Replacements in a minibinder against a bacterial aldolase

The target was a bacterial enzyme, the bifunctional 4-hydroxy-2-oxoglutarate aldolase/2-dehydro-3-deoxy-phosphogluconate aldolase. The site was a mostly helical surface with adjoining loops.

Target sequence: MSDPLQCILTHRVVAIVRLDDLTQSSRLVRALLDGGLRAIEFTLTNRDALAVTSRLRQEFAEFSDGTACLGIGSVKSVADASAAIQAGAQFLVTPIVSTAVIEASLQRATPVVSGAMTPTEIHQAWTSGASIVKVFPARGLGPGYIRDVLAPMPEVRLMPTGGVDTSNLAAYLRAGAVAVGVGGKLVDAVAVRAGRWSDIRYAAEELVARAKECCV

Starting minibinder, 91 residues: PASWRSFTPEERRLFAAQAISAKALAERQGSSVADAFARIMRAVEDDPSATPEERERRERFMEAFAEYQREAGDRPLDSPDDFAEYWRRRQ

This is the structural model for those sequences.
């Protein structure tokens, strides 16, 4: 039985795909998986994201055998959530706190990673049932922000996203984040257009290695 | 009513996951598990794509959860094993 939440918590890095063109998505997913990433999110801002997600769920055995999980982000409404789950999303990601989306996700037994930034928003997302709270955007906040939020709310699972790369990922995890979200530094649109799959695989390998440093 | 006896294997897995989520939600909110489960089930009302079959399933799940709560008392739903034991005893 697949457990997308446990997949994220075990592997601690979520790759965020935000591109203009998803025609190379199969090769992108192969490169990310070969690099050791196990949680991959396609945002609804990508053209054809729903159709591509449905195809990828059938194409890659890793999304069915429990070794990896495929999610859909930029979910902002119950209609978005329903369409994403119908397309085969194993987890949902929101940029904002929506009690309605969180509850719809629980009804469908689908983990939700809810975007929030301030302690009040984080608390609201958590108490509404979010599986993880995505601290977004995290650019400019740093690991100290994570420590400060967790001091009064140590039960909350935080995932900083925005400006995370190999130089700061370990510091976020050591501050208590359960995972990190990584976008354009990993899924570089120029590299994807140029077919530089080895570059993407190596970037994924480096992120995975840095995340593992914190498990010991 | 035999609502839980008619559950498919997929429905049983969904019901168990929702019941476990209700327990977690109740703890976070300081509410009863029954209230948290009802809140999760109400999400179907806000989903314009919900089919009549999904709405009928929600009713069966509400009935099954109420029956479980009456039989289990205050015993928490901590794992799928708790729910598997419930099904075994009712076969």
């Amino acid at each position: 039985m697949s457990d997308p939440l446990q997949c994220i918590l075990t592997h601690r890095v979520v790759a965020i795909v935000r591109l203009d063109d998803l025609t190379q998505s199969s090769r992108l997913v192969r490169a990310l998986l070969d690099g050791g990433l196990r949680a991959i999110e396609f945002t609804l801002t990508n053209r054809d994201a729903l159709a591509v997600t449905s195809r990828l769920r059938q194409e890659f055995a890793e999304f069915s055998d429990g070794t990896a999980c495929l999610g859909i982000g930029s979910v902002k409404s119950v209609a978005d959530a329903s369409a994403a789950i119908q397309a085969g999303a194993q987890f949902l990601v929101t940029p904002i706190v929506s009690t309605a989306v969180i509850e719809a996700s629980l009804q469908r037994a689908t983990p939700v990673v809810s975007g929030a930034m301030t302690p009040t928003e984080i608390h609201q997302a958590w108490t509404s049932g979010a599986s993880i709270v995505k601290v977004f955007p995290a650019r400019g906040l740093g690991p100290g922000y994570i420590r400060d939020v967790l001091a009064p709310m140590p039960e909350v699972r935080l995932m900083p996203t925005g400006g995370v790369d190999t130089s700061n990922l370990a510091a976020y995890l050591r501050a208590g984040a359960v995972a990190v979200g990584v976008g354009g530094k990993l899924v570089d649109a120029v590299a994807v257009r140029a077919g530089r799959w080895s570059d993407i695989r190596y970037a994924a390998e480096e992120l995975v290695a840095r995340a593992k440093e914190c498990c010991v | 009513p035999a609502s839980w006896r008619s559950f498919t294997p997929e429905e049983r897995r969904l019901f168990a996951a929702q019941a476990i989520s209700a327990k977690a939600l109740a703890e976070r909110q300081g509410s009863s598990v029954a209230d948290a489960f009802a809140r999760i089930m109400r999400a179907v009302e806000d989903d314009p794509s919900a089919t009549p079959e999904e709405r009928e399933r929600r009713e069966r799940f509400m009935e099954a959860f109420a029956e479980y709560q009456r039989e289990a008392g205050d015993r928490p739903l901590d794992s799928p094993d708790d729910f598997a034991e419930y099904w075994r005893r009712r076969q």

In the starting model, binder helix 1 lay against target Q107, R108 and the stretch from W126 to A130. Helix 2 met target E103, L106 and Q107, and the following loop reached target V78, S82 and R108. All structures and binding effects were computed, not measured, and may be mistaken.

1. L25M+A43L was predicted to be very harmful relative to the starting sequence, which remained the working design. Binder L25 in helix 1 had rested on target S128, and A43 in helix 2 on target E103 and Q107. The mutant could not be placed reliably. A longer or bulkier side chain may have crowded the interface, but neither replacement was tested alone.

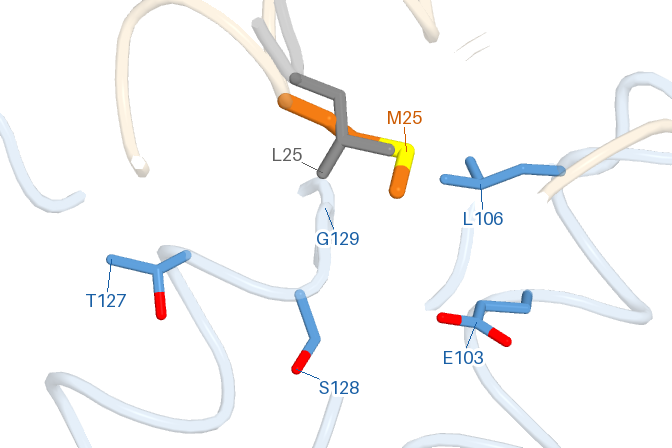
L25M near target L106, T127 and S128, with the old side chain gray, the new one orange and target residues blue. In every panel, a dashed line is a polar contact in that particular model; a bond that most other predictions lack is treated as absent in the text.

2. R13K+S49L increased predicted affinity and became the working design. Binder S49, in the loop, had only grazed target S82 and R108. Leucine lay against target A79, S82 and A83, and its backbone hydrogen-bonded to target Q86. Binder K13 gained a faint contact with target M1, while A43 lost its packing against target Q107. Covering small helical side chains with a nonpolar group seemed the likelier source of the gain, although it was not isolated.

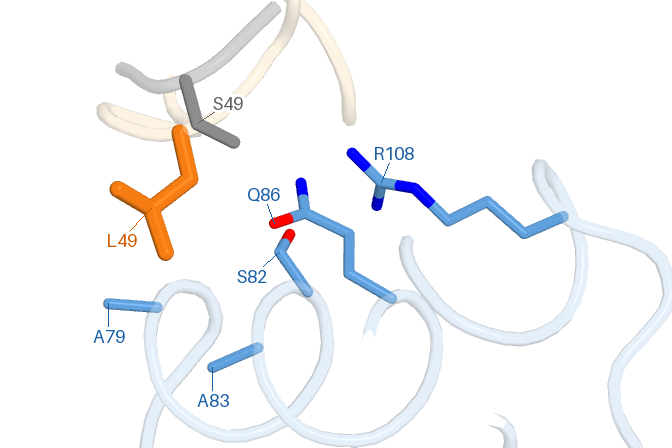
S49L beside target A79, S82, A83 and Q86.

3. With Q18R+L49M, predicted affinity was much lower. Binder Q18 in helix 1 had packed against target Q107 and hydrogen-bonded to its backbone, and L49 had covered the patch around target S82. No dependable pose emerged. Arginine may have been too long for that hydrogen bond, or repelled by target R108.

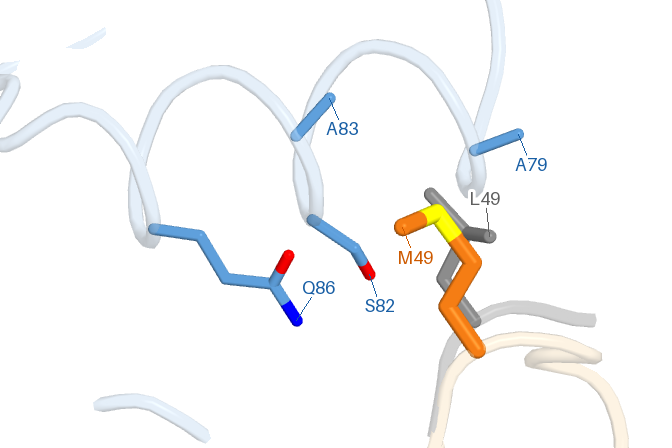
L49M with target A79, S82, A83 and Q86.

4. R28L+E54L was expected to hurt badly. Binder R28 in helix 1 had hydrogen-bonded to the backbones of target W126 and A130, while E54 in helix 3 had formed a salt bridge with target R108. Leucine could supply neither interaction, which might explain why the mutant's placement was uncertain.

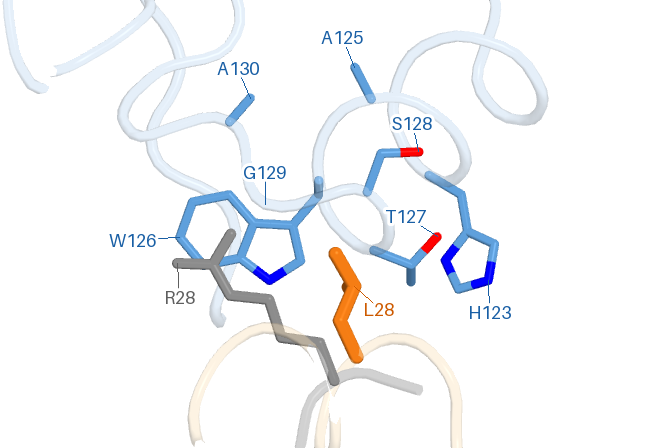
R28L, laid onto the earlier pose, near target W126, T127 and A130.

5. A17D+Q29G sharply decreased predicted affinity. In helix 1, binder Q29 had leaned on target T127 and hydrogen-bonded to its backbone, whereas glycine kept no stable contact. Binder R28 also lost its packing against target G129. D17 met target A109 more fully than alanine had, but this apparently did not offset the losses.

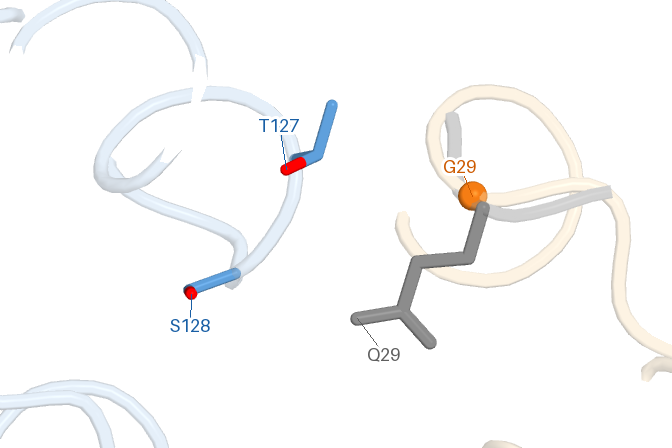
Q29G beside target T127 and S128.

6. R28V+I40W was predicted to be strongly harmful, and no reliable complex was obtained. Valine lacked the reach and side-chain donors that had let binder R28 grip the target backbone. In helix 2, I40 had fitted against target L106 and Q107, where tryptophan may have been too large.

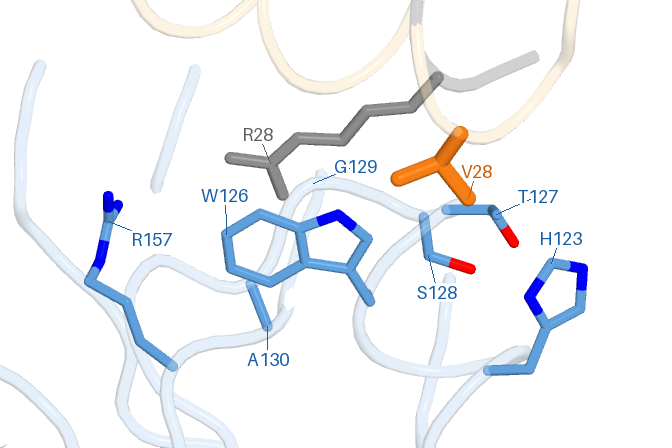
R28V, superimposed on the earlier pose, with target W126, A130 and R157.

7. Predicted affinity was far lower for Q29M+L49F. Binder M29 lost the hydrogen bond to target T127 and only brushed that residue. F49 lay on target V78 and A79, giving up leucine's contacts with target S82, A83 and Q86. Binder D47 also lost its hydrogen bond to target S82, and A43 its packing against target A104. The aromatic ring may have disturbed the seating of the loop.

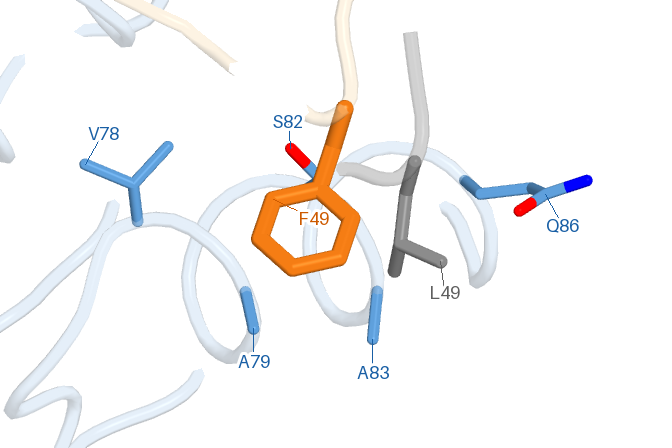
L49F among target V78, A79, S82 and A83.

8. R39V+L49N was expected to hurt. Binder V39 in helix 2 still packed against target E103, as arginine had, but N49 only skimmed target A79 and S82. Binder A43 traded target A104 for Q107, and R28 no longer rested on target G129. The weakened loop contact suggested that a polar amide suited this alanine-rich patch less well than leucine.

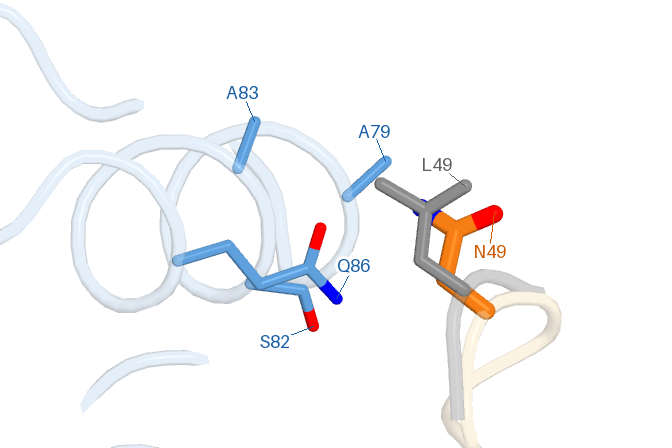
L49N near target A79, S82, A83 and Q86.

9. For L25Q+R28S, predicted affinity decreased greatly, and the binding mode was unresolved. Glutamine put a polar group where binder L25 had covered target S128. Serine was probably too short to bridge the backbones of target W126 and A130 as R28 had.

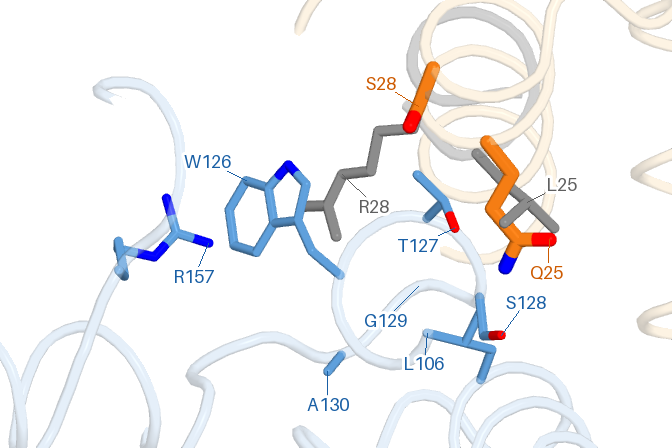
L25Q+R28S, laid onto the earlier pose, near target W126, S128 and A130.

10. A17V+A50S was predicted to be harmless but no real improvement, so it was not kept. Binder V17 turned a glancing contact with target A109 into packing, while S50 in the loop lost alanine's light touch on target R108. Packing was also lost between binder L14 and target R108, and between binder L49 and target A79. These changes may have cancelled out.

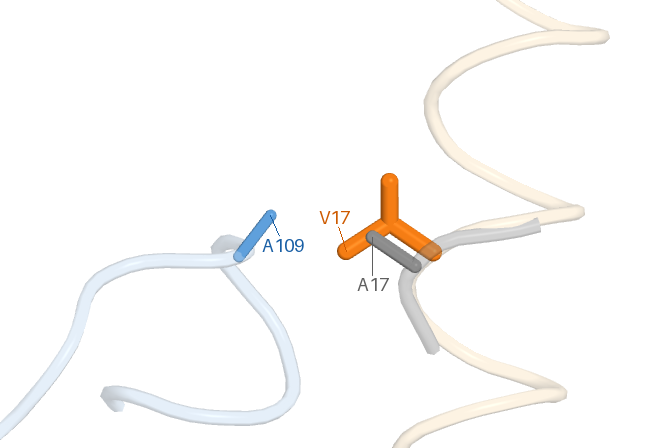
A17V beside target A109.

11. Q18D+L25I gave much lower predicted affinity and no trustworthy pose. Aspartate could not donate a side-chain hydrogen bond to the backbone of target Q107, as binder Q18 presumably had. Isoleucine, which branches closer to the main chain than leucine, may also have fitted poorly against target S128.

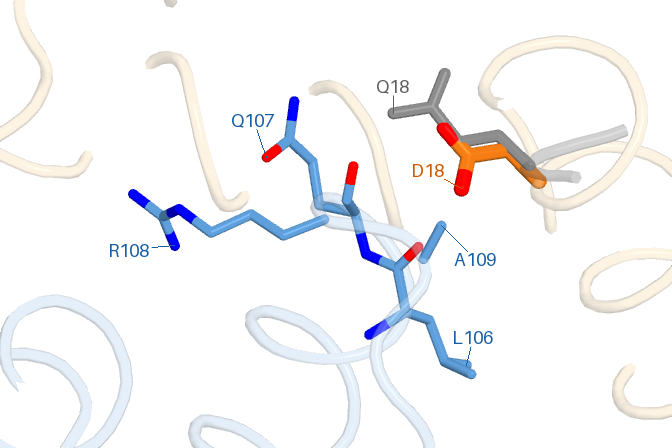
Q18D, overlaid on the earlier pose, with target L106, Q107, R108 and A109.

12. A17S+E54R was predicted to be helpful and was carried into the working design. Binder S17 grazed target A109, as alanine had. R54 gave up glutamate's salt bridge with target R108, instead packing against that residue and hydrogen-bonding to target Q107. Binder A43 regained its packing on target Q107, while binder L14, R28 and L49 lost theirs on target R108, G129 and A79, respectively. Arginine's new contacts plausibly outweighed the cost of bringing two positive charges together, although serine's share was unknown.

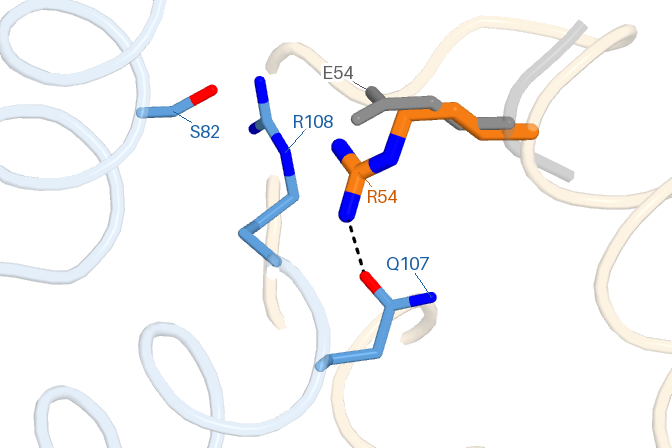
E54R near target S82, Q107 and R108.

13. R28M+R39N was expected to hurt severely, and the model gave no clear placement. Methionine kept a long side chain but could not reproduce binder R28's hydrogen bonds to the target backbone. Binder R39 by now formed a salt bridge with target E103, which neutral asparagine could not retain. Either loss might have been responsible.

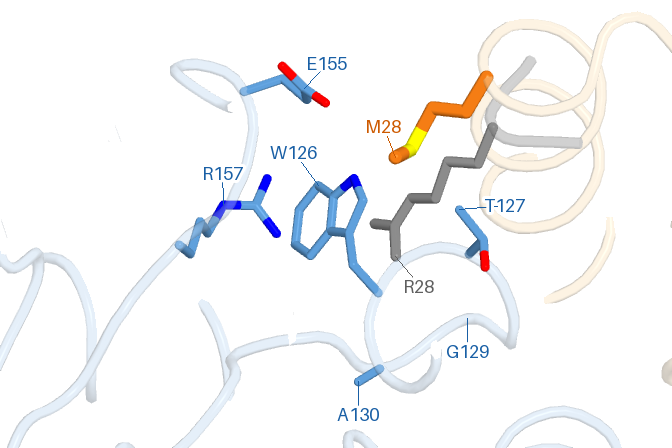
R28M, laid onto the earlier pose, beside target W126, T127, A130 and R157.

14. Predicted affinity was higher with E10D+P76L, which became the working design. Neither binder position 10 in helix 1 nor position 76 in a loop made a steady target contact before or after replacement. The contacts did not explain the gain.

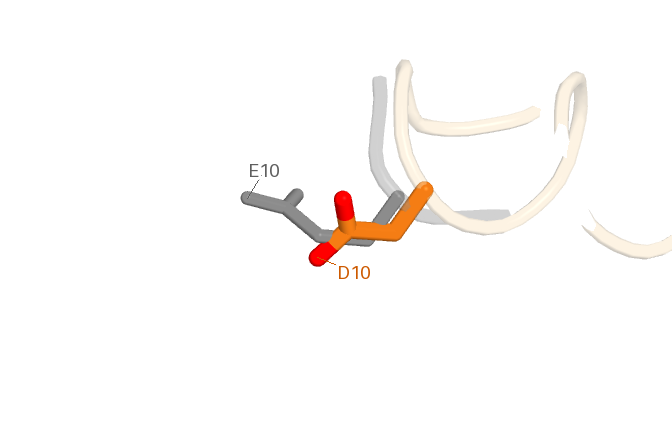
E10D, with no target residue near enough to be drawn.

15. L14P+Q29N was predicted to be highly harmful and left the pose uncertain. Binder L14 had only brushed target Q107, R108 and A109, but proline could have distorted helix 1. Asparagine kept the amide of binder Q29 on a shorter arm, perhaps too short to reach the backbone of target T127.

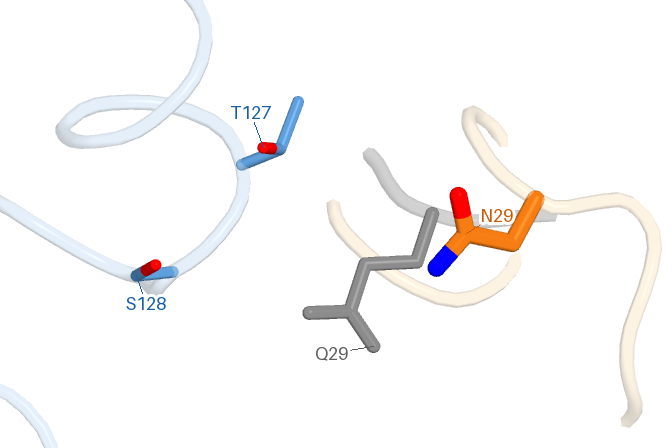
Q29N, superimposed on the earlier pose, near target T127 and S128.

16. S21W+R39H decreased predicted affinity steeply, and the binder adopted a different pose. Binder S21 in helix 1 had scarcely met target L106, whereas tryptophan pressed against target L106, A109 and P111. H39 hydrogen-bonded to target D3 in place of arginine's salt bridge with target E103. The bulky indole may have gained its contacts by displacing the binder.

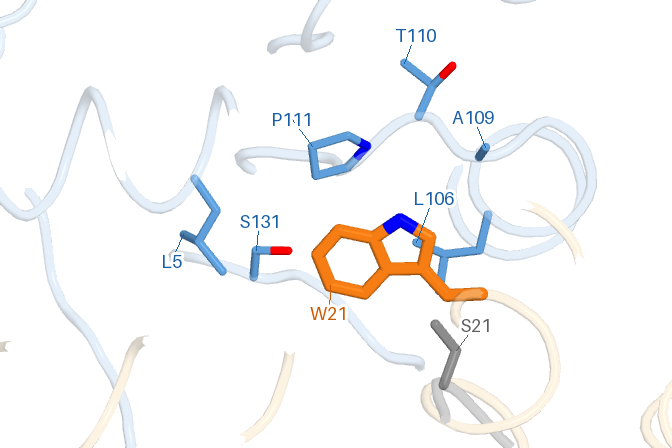
S21W among target L106, A109, T110 and P111.

17. L25I+Q29L was expected to hurt greatly and yielded no credible placement. Leucine could not keep binder Q29's hydrogen bond to target T127, and isoleucine changed the shape presented to target S128. Together they may have loosened this end of helix 1.

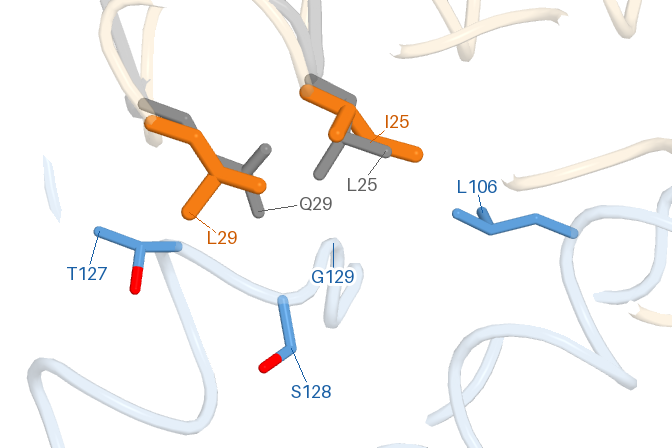
L25I+Q29L, laid onto the earlier pose, with target L106, T127, S128 and G129.

The best design was mutant 14, which carried E10D+R13K+A17S+S49L+E54R+P76L relative to the start. Its predicted affinity was far higher than the starting design's, and its interface was modelled with confidence.

Final sequence: PASWRSFTPDERKLFASQAISAKALAERQGSSVADAFARIMRAVEDDPLATPERRERRERFMEAFAEYQREAGDRLLDSPDDFAEYWRRRQ

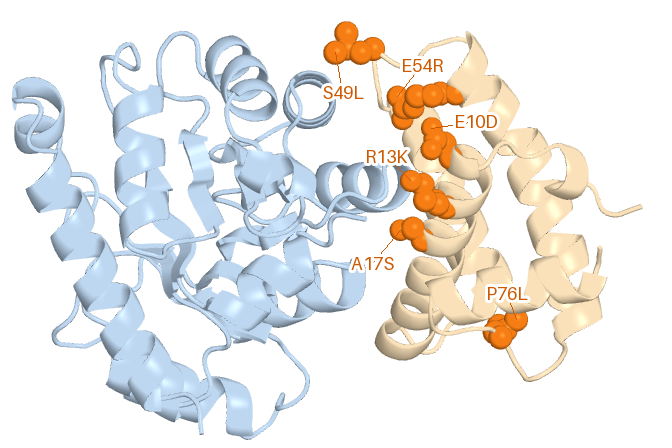
The final complex, with the target pale blue, the binder pale orange and side chains that differ from the start as orange spheres.

The predictions favored long polar binder side chains that reached the target backbone: Q18 to target Q107, R28 to target W126 and A130, and Q29 to target T127. Alongside these, binder L25 covered target S128, I40 and a small A43 fitted around target Q107, and R39 and D47 formed salt bridges with target E103 and R108, respectively. The favored additions at the interface were leucine at binder position 49, over target S82 and A83, and arginine at 54, against target Q107 and R108 despite the like charge.

Because replacements came in pairs, each preference remained an inference. With that caution, the predictions argued against removing or shortening the hydrogen-bond donors at binder positions 18, 28 and 29, replacing L25, R39 or L49, adding bulk at 21, 40 or 43, and putting proline at 14 in helix 1.